The target is a NusA N-terminal domain-containing protein from Bacillota, possibly a single domain of it: MTKEFRVILDALHVLEHDKGISRDVIVEAIEAALVSAYKRNFNQAQNVRVELNLENGSIRVFARKDVVDQVFDSRLEISLDEAHKLNPVYKTGDVVELEVTPKDFGRIAAQTAKRPTVVAPNW

The starting binder is a 122-residue nanobody: QVQLAESGGGLVQAGGSLRLSCAASGRDFDPIAMGWFRQAPGKERDFVAGILVARGTTYYADSVKGRFTITRDNYKNTLYLQMDSLKPEDTAVYYCKGFVIGIEDLEIYEVWGQGTLVTVSS

Numbering is sequential along each chain rather than by an antibody scheme, and residues belong to the nanobody unless labelled as the target's. The site combines a helical face, around target V25 to R40, with a loop region that includes target R115, T117, P121 and W123. Initially, A33, F37, F47, Y59 and F99 gather around target W123, CDR2 reaches target E28, and CDR3 extends to target R40 and R115.

All structures and effects on binding reported here come from computation, with no experimental measurement. Each design is made from, and compared with, the best design so far, called the parent.

Design 1 combines F99L and I103L in CDR3 and is predicted to weaken binding greatly. In the parent, F99 rests against target T117, P121 and W123, while I103 lies along target R40. The variant has no reliable pose. Losing the aromatic ring may be costly, but its effect cannot be separated from the altered branching at 103.

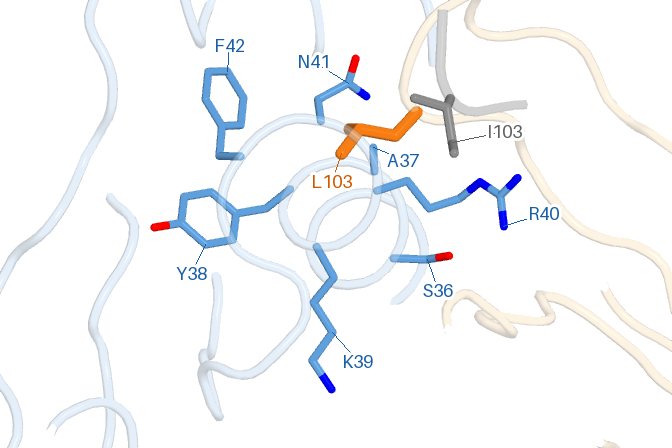
I103L near target R40 and N41, with the variant overlaid on the parent's pose; close-ups show the old side chain in gray, the new in orange and target residues in blue. These views use one predicted model apiece and draw its polar contacts as dashes; the text goes by what most predictions agree on, which may be fewer bonds.

Design 2 carries L52M and T57S in CDR2, which together are predicted to weaken binding. L52 touches target P121 in the parent, whereas T57 has no consistent contact. Both mutations are conservative, and without a dependable placement of the variant, the contacts leave the loss unexplained.

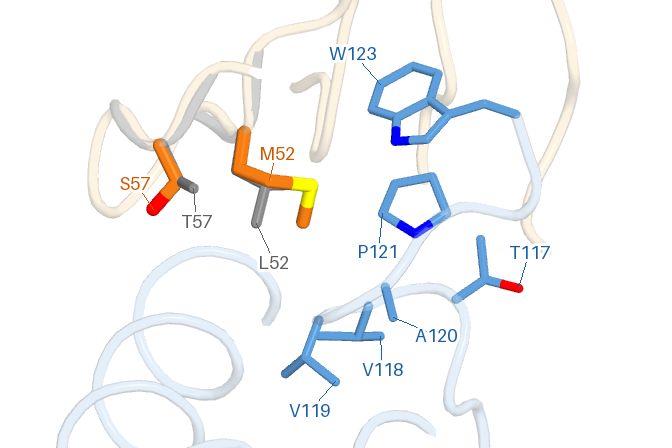
L52M and T57S overlaid on the parent's pose, with target T117 through P121 and W123.

With I103V alone, design 3 is also predicted to weaken binding. I103 packs against target R40, and its backbone hydrogen-bonds to target N41. The variant's pose is uncertain, but valine is one carbon shorter and may cover less of the arginine's aliphatic stem.

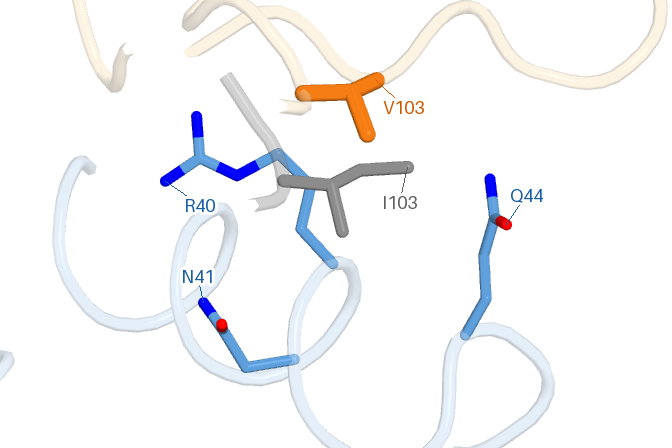
I103V with target R40, N41 and Q44.

Design 4 introduces I108S in CDR3 and is predicted to weaken binding. The parent's isoleucine leans on target T117, a hydrophobic contact that a small polar serine would struggle to replace in this arrangement. Where the serine ends up is unresolved.

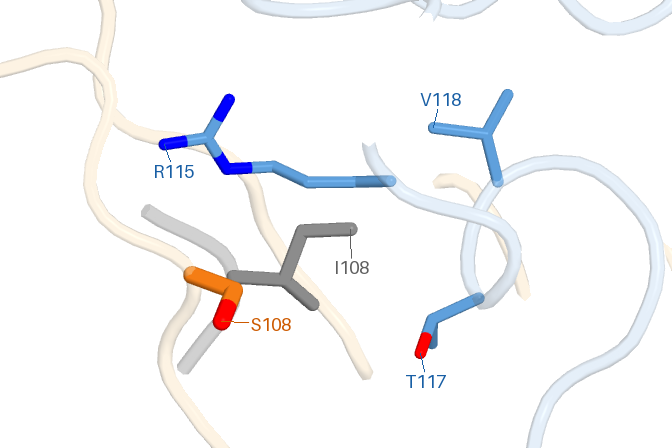
I108S overlaid on the parent's pose, near target R115, T117 and V118.

F99Y, in design 5, is likewise predicted to weaken binding. It adds a hydroxyl to the ring that meets target T117, P121 and W123. No trustworthy pose emerges, though the added group may be crowded or lack a polar partner. The starting design remains the parent.

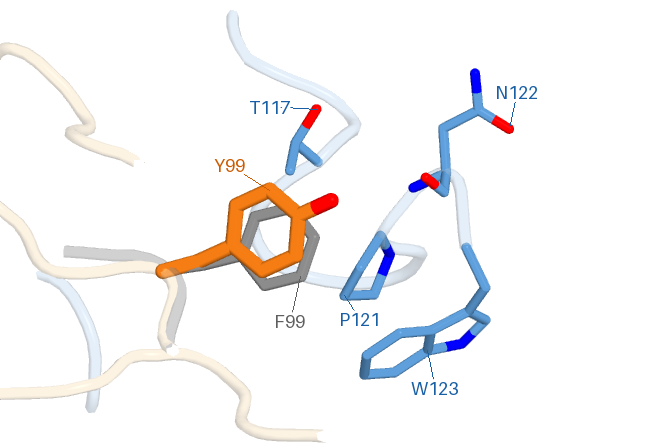
F99Y overlaid on the parent's pose, near target T117, P121 and W123.

Design 6 pairs L52M with I108S and is predicted to strengthen binding greatly. The pose shifts. Where leucine reached only target P121, M52 spans target V25, E28, A29, P121 and W123, its flexible chain linking the helix to the loop. S108 trades the isoleucine's packing for hydrogen bonds to the backbone of target T117, V118 and V119. Meanwhile, I32 moves from target A33 and V118 onto target A29 and A32.

Both mutations appeared earlier in designs with weaker predicted binding, so the serine's value evidently depends on context, probably on the shifted pose. L52M is not tested alone, and its separate share is unknown. Both are carried forward in the new parent.

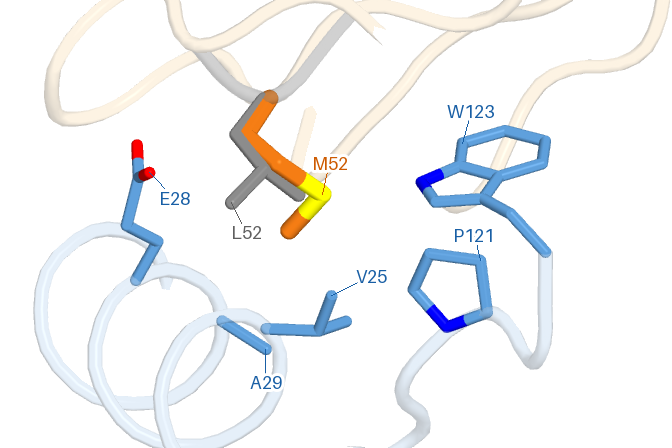
L52M with target V25, E28, A29, P121 and W123, the earlier binder superposed on the variant's pose.

In design 7, A54G and L106D are predicted to weaken binding sharply. A54 packs against target E28, E31 and A32, whereas glycine only grazes the surface. L106 lies against target S36, A37, R40 and R115. Aspartate forms salt bridges with both arginines but leaves the serine and alanine. The salt bridge from D30 to target K39 also disappears. The new charge pairs apparently fail to repay the lost contacts, although neither mutation is isolated.

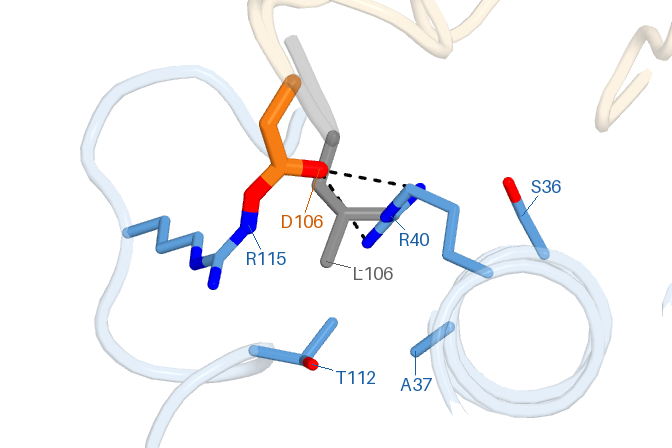
L106D with target S36, A37, R40 and R115.

Design 8, with G35H and I103T, is predicted to weaken binding substantially. G35 in CDR1 just brushes target W123, and I103 now rests on target K39 and R40. Histidine could crowd the tryptophan, and threonine offers less nonpolar surface to the stems of the basic residues. Both ideas are tentative because the variant cannot be placed reliably.

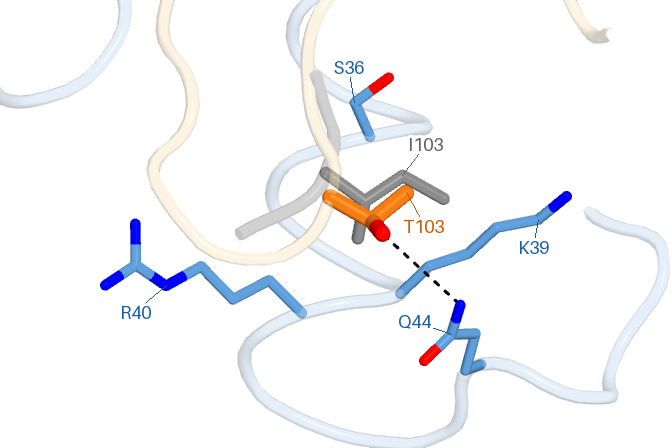
I103T with target S36, K39, R40 and Q44.

E104D and S108W make up design 9, which is predicted to weaken binding greatly. E104 hydrogen-bonds to target R40 through its backbone, an interaction aspartate could in principle keep. Tryptophan replaces the hydroxyl beside the backbone of target T117 to V119 with a bulky ring. That makes it the likelier cause, but the pose is uncertain and the mutations are not separated.

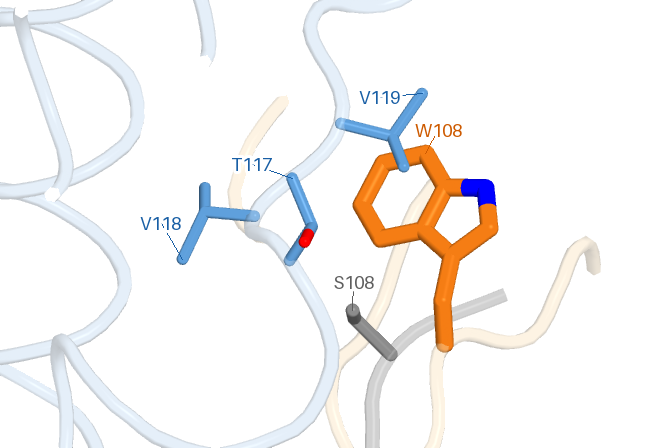
S108W with target T117, V118 and V119.

Design 10 combines D28Q with the reversion S108I and is predicted to weaken binding by a wide margin. D28 in CDR1 has only a glancing contact with target Q44, while isoleucine cannot make the serine's side-chain hydrogen bonds. No settled pose is available. The result fits a preference for serine once M52 is present, though D28Q may contribute.

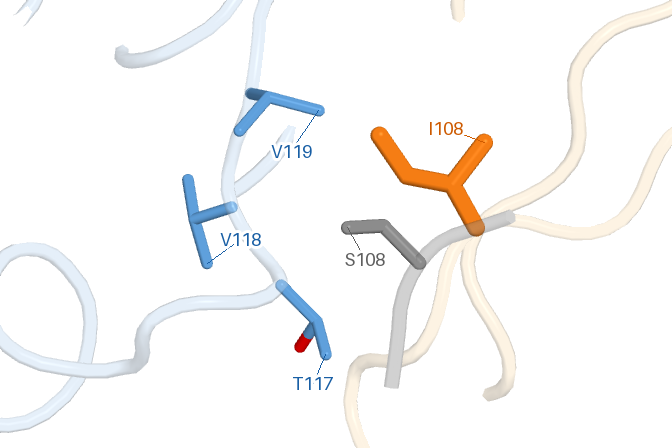
S108I with target T117, V118 and V119.

The single mutation A54S, in design 11, is predicted to strengthen binding. Serine keeps the alanine's packing against target E28, gives up that on target A32, and hydrogen-bonds to target E31. Neighboring R55 also gains a hydrogen bond to the backbone of target L52. A small donor seems well suited to this acidic patch, adding a polar interaction with little extra bulk. Design 11 becomes the parent.

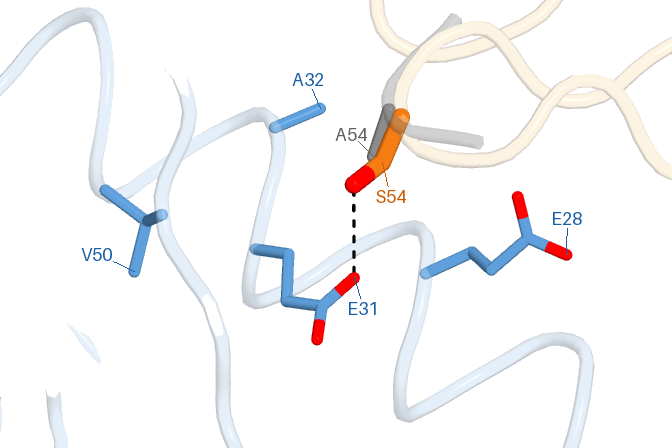
A54S with target E28, E31, A32 and V50.

Design 12 carries the reversion M52L along with L106S and is predicted to weaken binding severely. The parent's M52 bridges target V25 and A29 to target P121 and W123, while L106 covers target A37 and the flanking arginines. Branched leucine may not reproduce the methionine's reach, and serine offers little packing surface. The variant lacks a credible pose, and either mutation could be responsible.

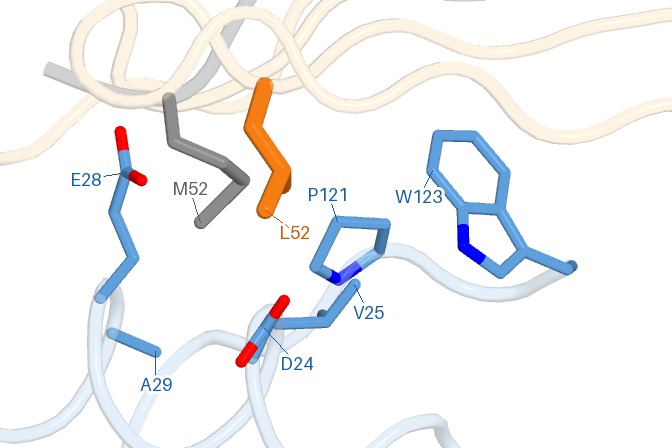
M52L with target V25, E28, A29, P121 and W123.

R55K, in design 13, is predicted to weaken binding. Lysine retains the salt bridge with target E31 and the packing and backbone hydrogen bond with target E28. It loses the hydrogen bond to the backbone of target L52. Positive charge alone therefore seems insufficient: arginine's broad guanidinium group can serve the carboxylate and the backbone at once.

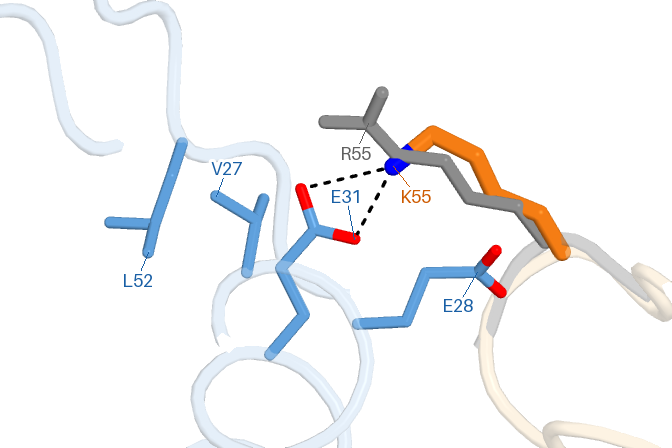
R55K with target V27, E28, E31 and L52.

For design 14, S54T and L106V are predicted to weaken binding considerably. Threonine keeps a hydroxyl but adds a methyl group where S54 meets target E28 and E31. Valine shortens the side chain lying against target S36, A37, R40 and R115. Both branch close to the backbone and might fit poorly, but no dependable pose distinguishes their effects.

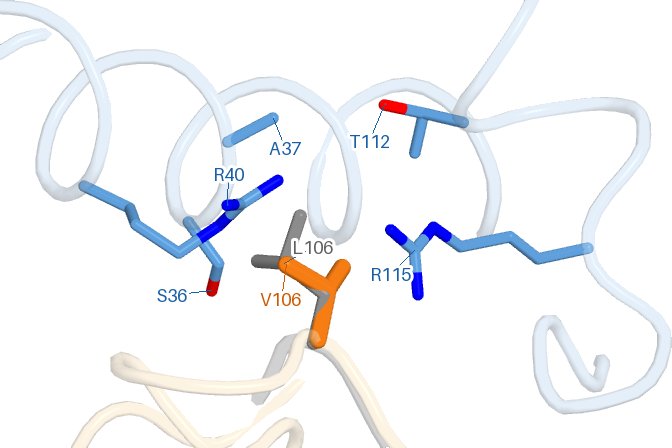
L106V with target S36, A37, R40 and R115.

Design 15 contains A33V and L106R and is predicted to weaken binding greatly. Valine still touches target P121 and W123, as alanine does. R106 keeps only target R40 from the leucine's partners and brings a like charge close to it, which is probably unfavorable. The pose shifts, and D30 loses its hydrogen bond to target S36, I32 leaves target A29, and M52 leaves target V25. Either mutation could drive that movement.

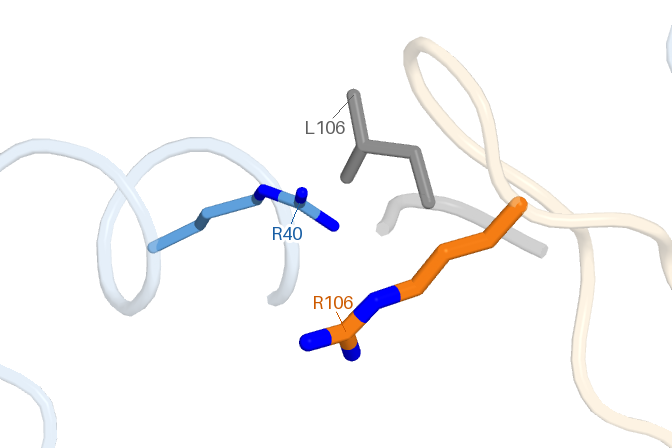
L106R with target R40, the parent superposed on the variant's pose.

A33L alone, in design 16, is predicted to weaken binding markedly. Leucine retains the contacts with target P121 and W123, but M52 loses target A29 and P121, and Y59 loses target V25. New contacts elsewhere, including those of I101 and I103 with target S36, do not compensate. The larger side chain probably displaces its neighbors in an already filled cluster, which would also fit the result with A33V.

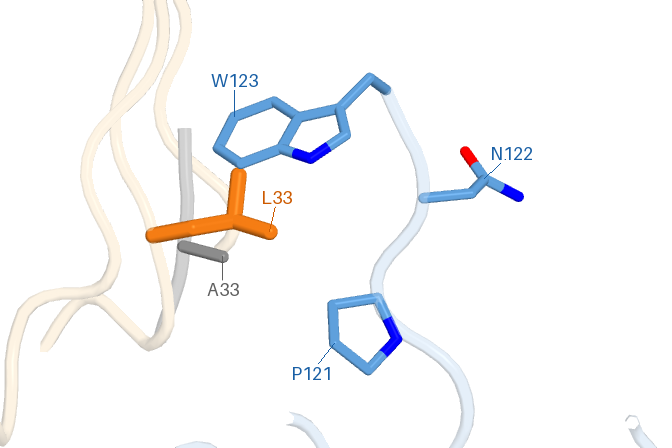
A33L with target P121, N122 and W123.

Design 17 introduces S108Y and is predicted to weaken binding. Tyrosine packs against target T117 and V119 but lacks the serine's hydrogen bonds to their backbone, presumably because its hydroxyl sits too far out. F37 and M52 also lose contact with target W123, and D30 loses its hydrogen bond to target S36. This isolated mutation supports a small donor at 108 in the present pose.

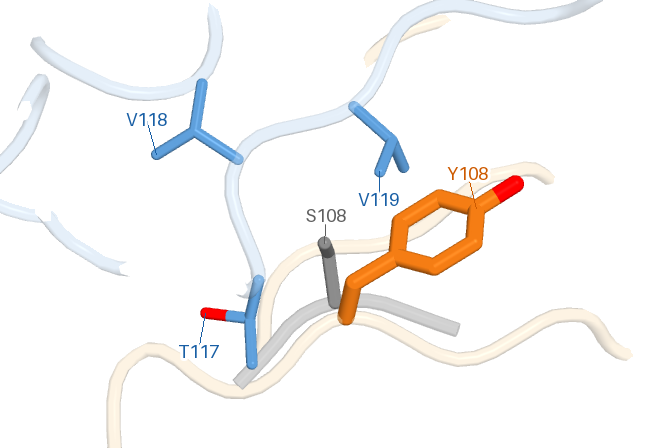
S108Y with target T117, V118 and V119.

Design 18 combines S54F and F99P and is predicted to weaken binding greatly. Phenylalanine removes the hydroxyl that meets target E31 and puts a large nonpolar ring beside the acidic patch. Proline removes the ring resting on target V119, P121 and W123, and constrains the CDR3 backbone. Either could be damaging, and the variant's placement is too uncertain to say more.

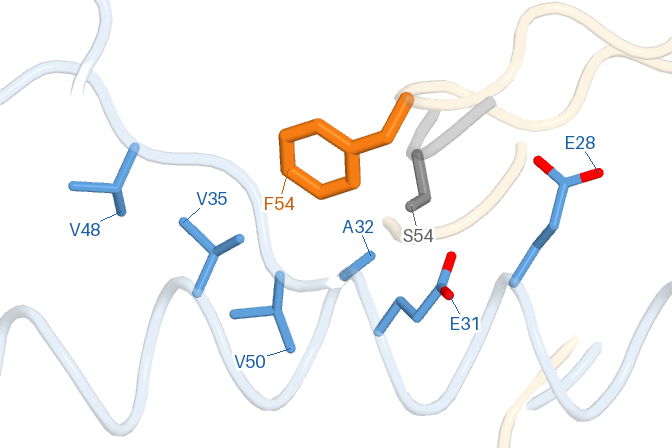
S54F overlaid on the parent's pose, near target E28, E31, A32 and V35.

The best design overall is design 11, which carries L52M, A54S and I108S. Its interface is modelled with confidence, and it is predicted to bind much more strongly than the starting nanobody.

Its sequence is: QVQLAESGGGLVQAGGSLRLSCAASGRDFDPIAMGWFRQAPGKERDFVAGIMVSRGTTYYADSVKGRFTITRDNYKNTLYLQMDSLKPEDTAVYYCKGFVIGIEDLESYEVWGQGTLVTVSS

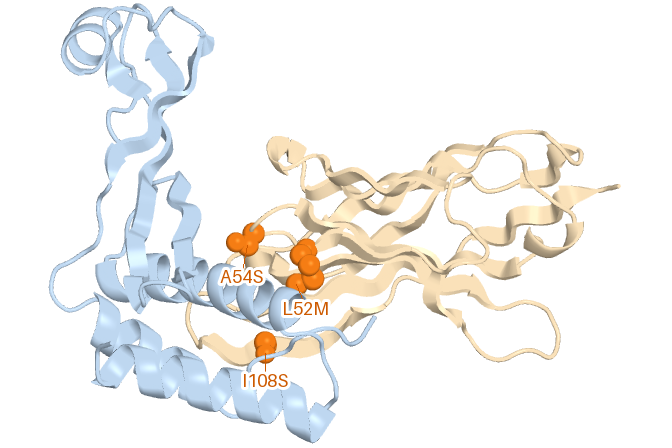
The final complex, with the target in pale blue, the nanobody in pale orange and side chains that differ from the start as orange spheres.

The predictions favor a closely fitted hydrophobic cluster around target P121 and W123, made of a small A33, the aromatic F37, F47, Y59 and F99, and a flexible M52 that also reaches the helix. At target E28 and E31, they favor a small hydrogen-bond donor at 54 and arginine at 55. Along the backbone of target T117 to V119, they favor serine at 108, provided it is accompanied by M52.

Near target K39, R40 and R115, the preferred arrangement has I103 and L106 packing against the basic side chains, with D30 and E107 supplying salt bridges. The evidence for L106 is less direct, since it is only ever changed alongside another residue.

The predictions argue against added bulk at 33, tyrosine at 99, a shorter side chain at 103, lysine at 55 and an aromatic ring at 108. More tentatively, they also disfavor charge of either sign at 106.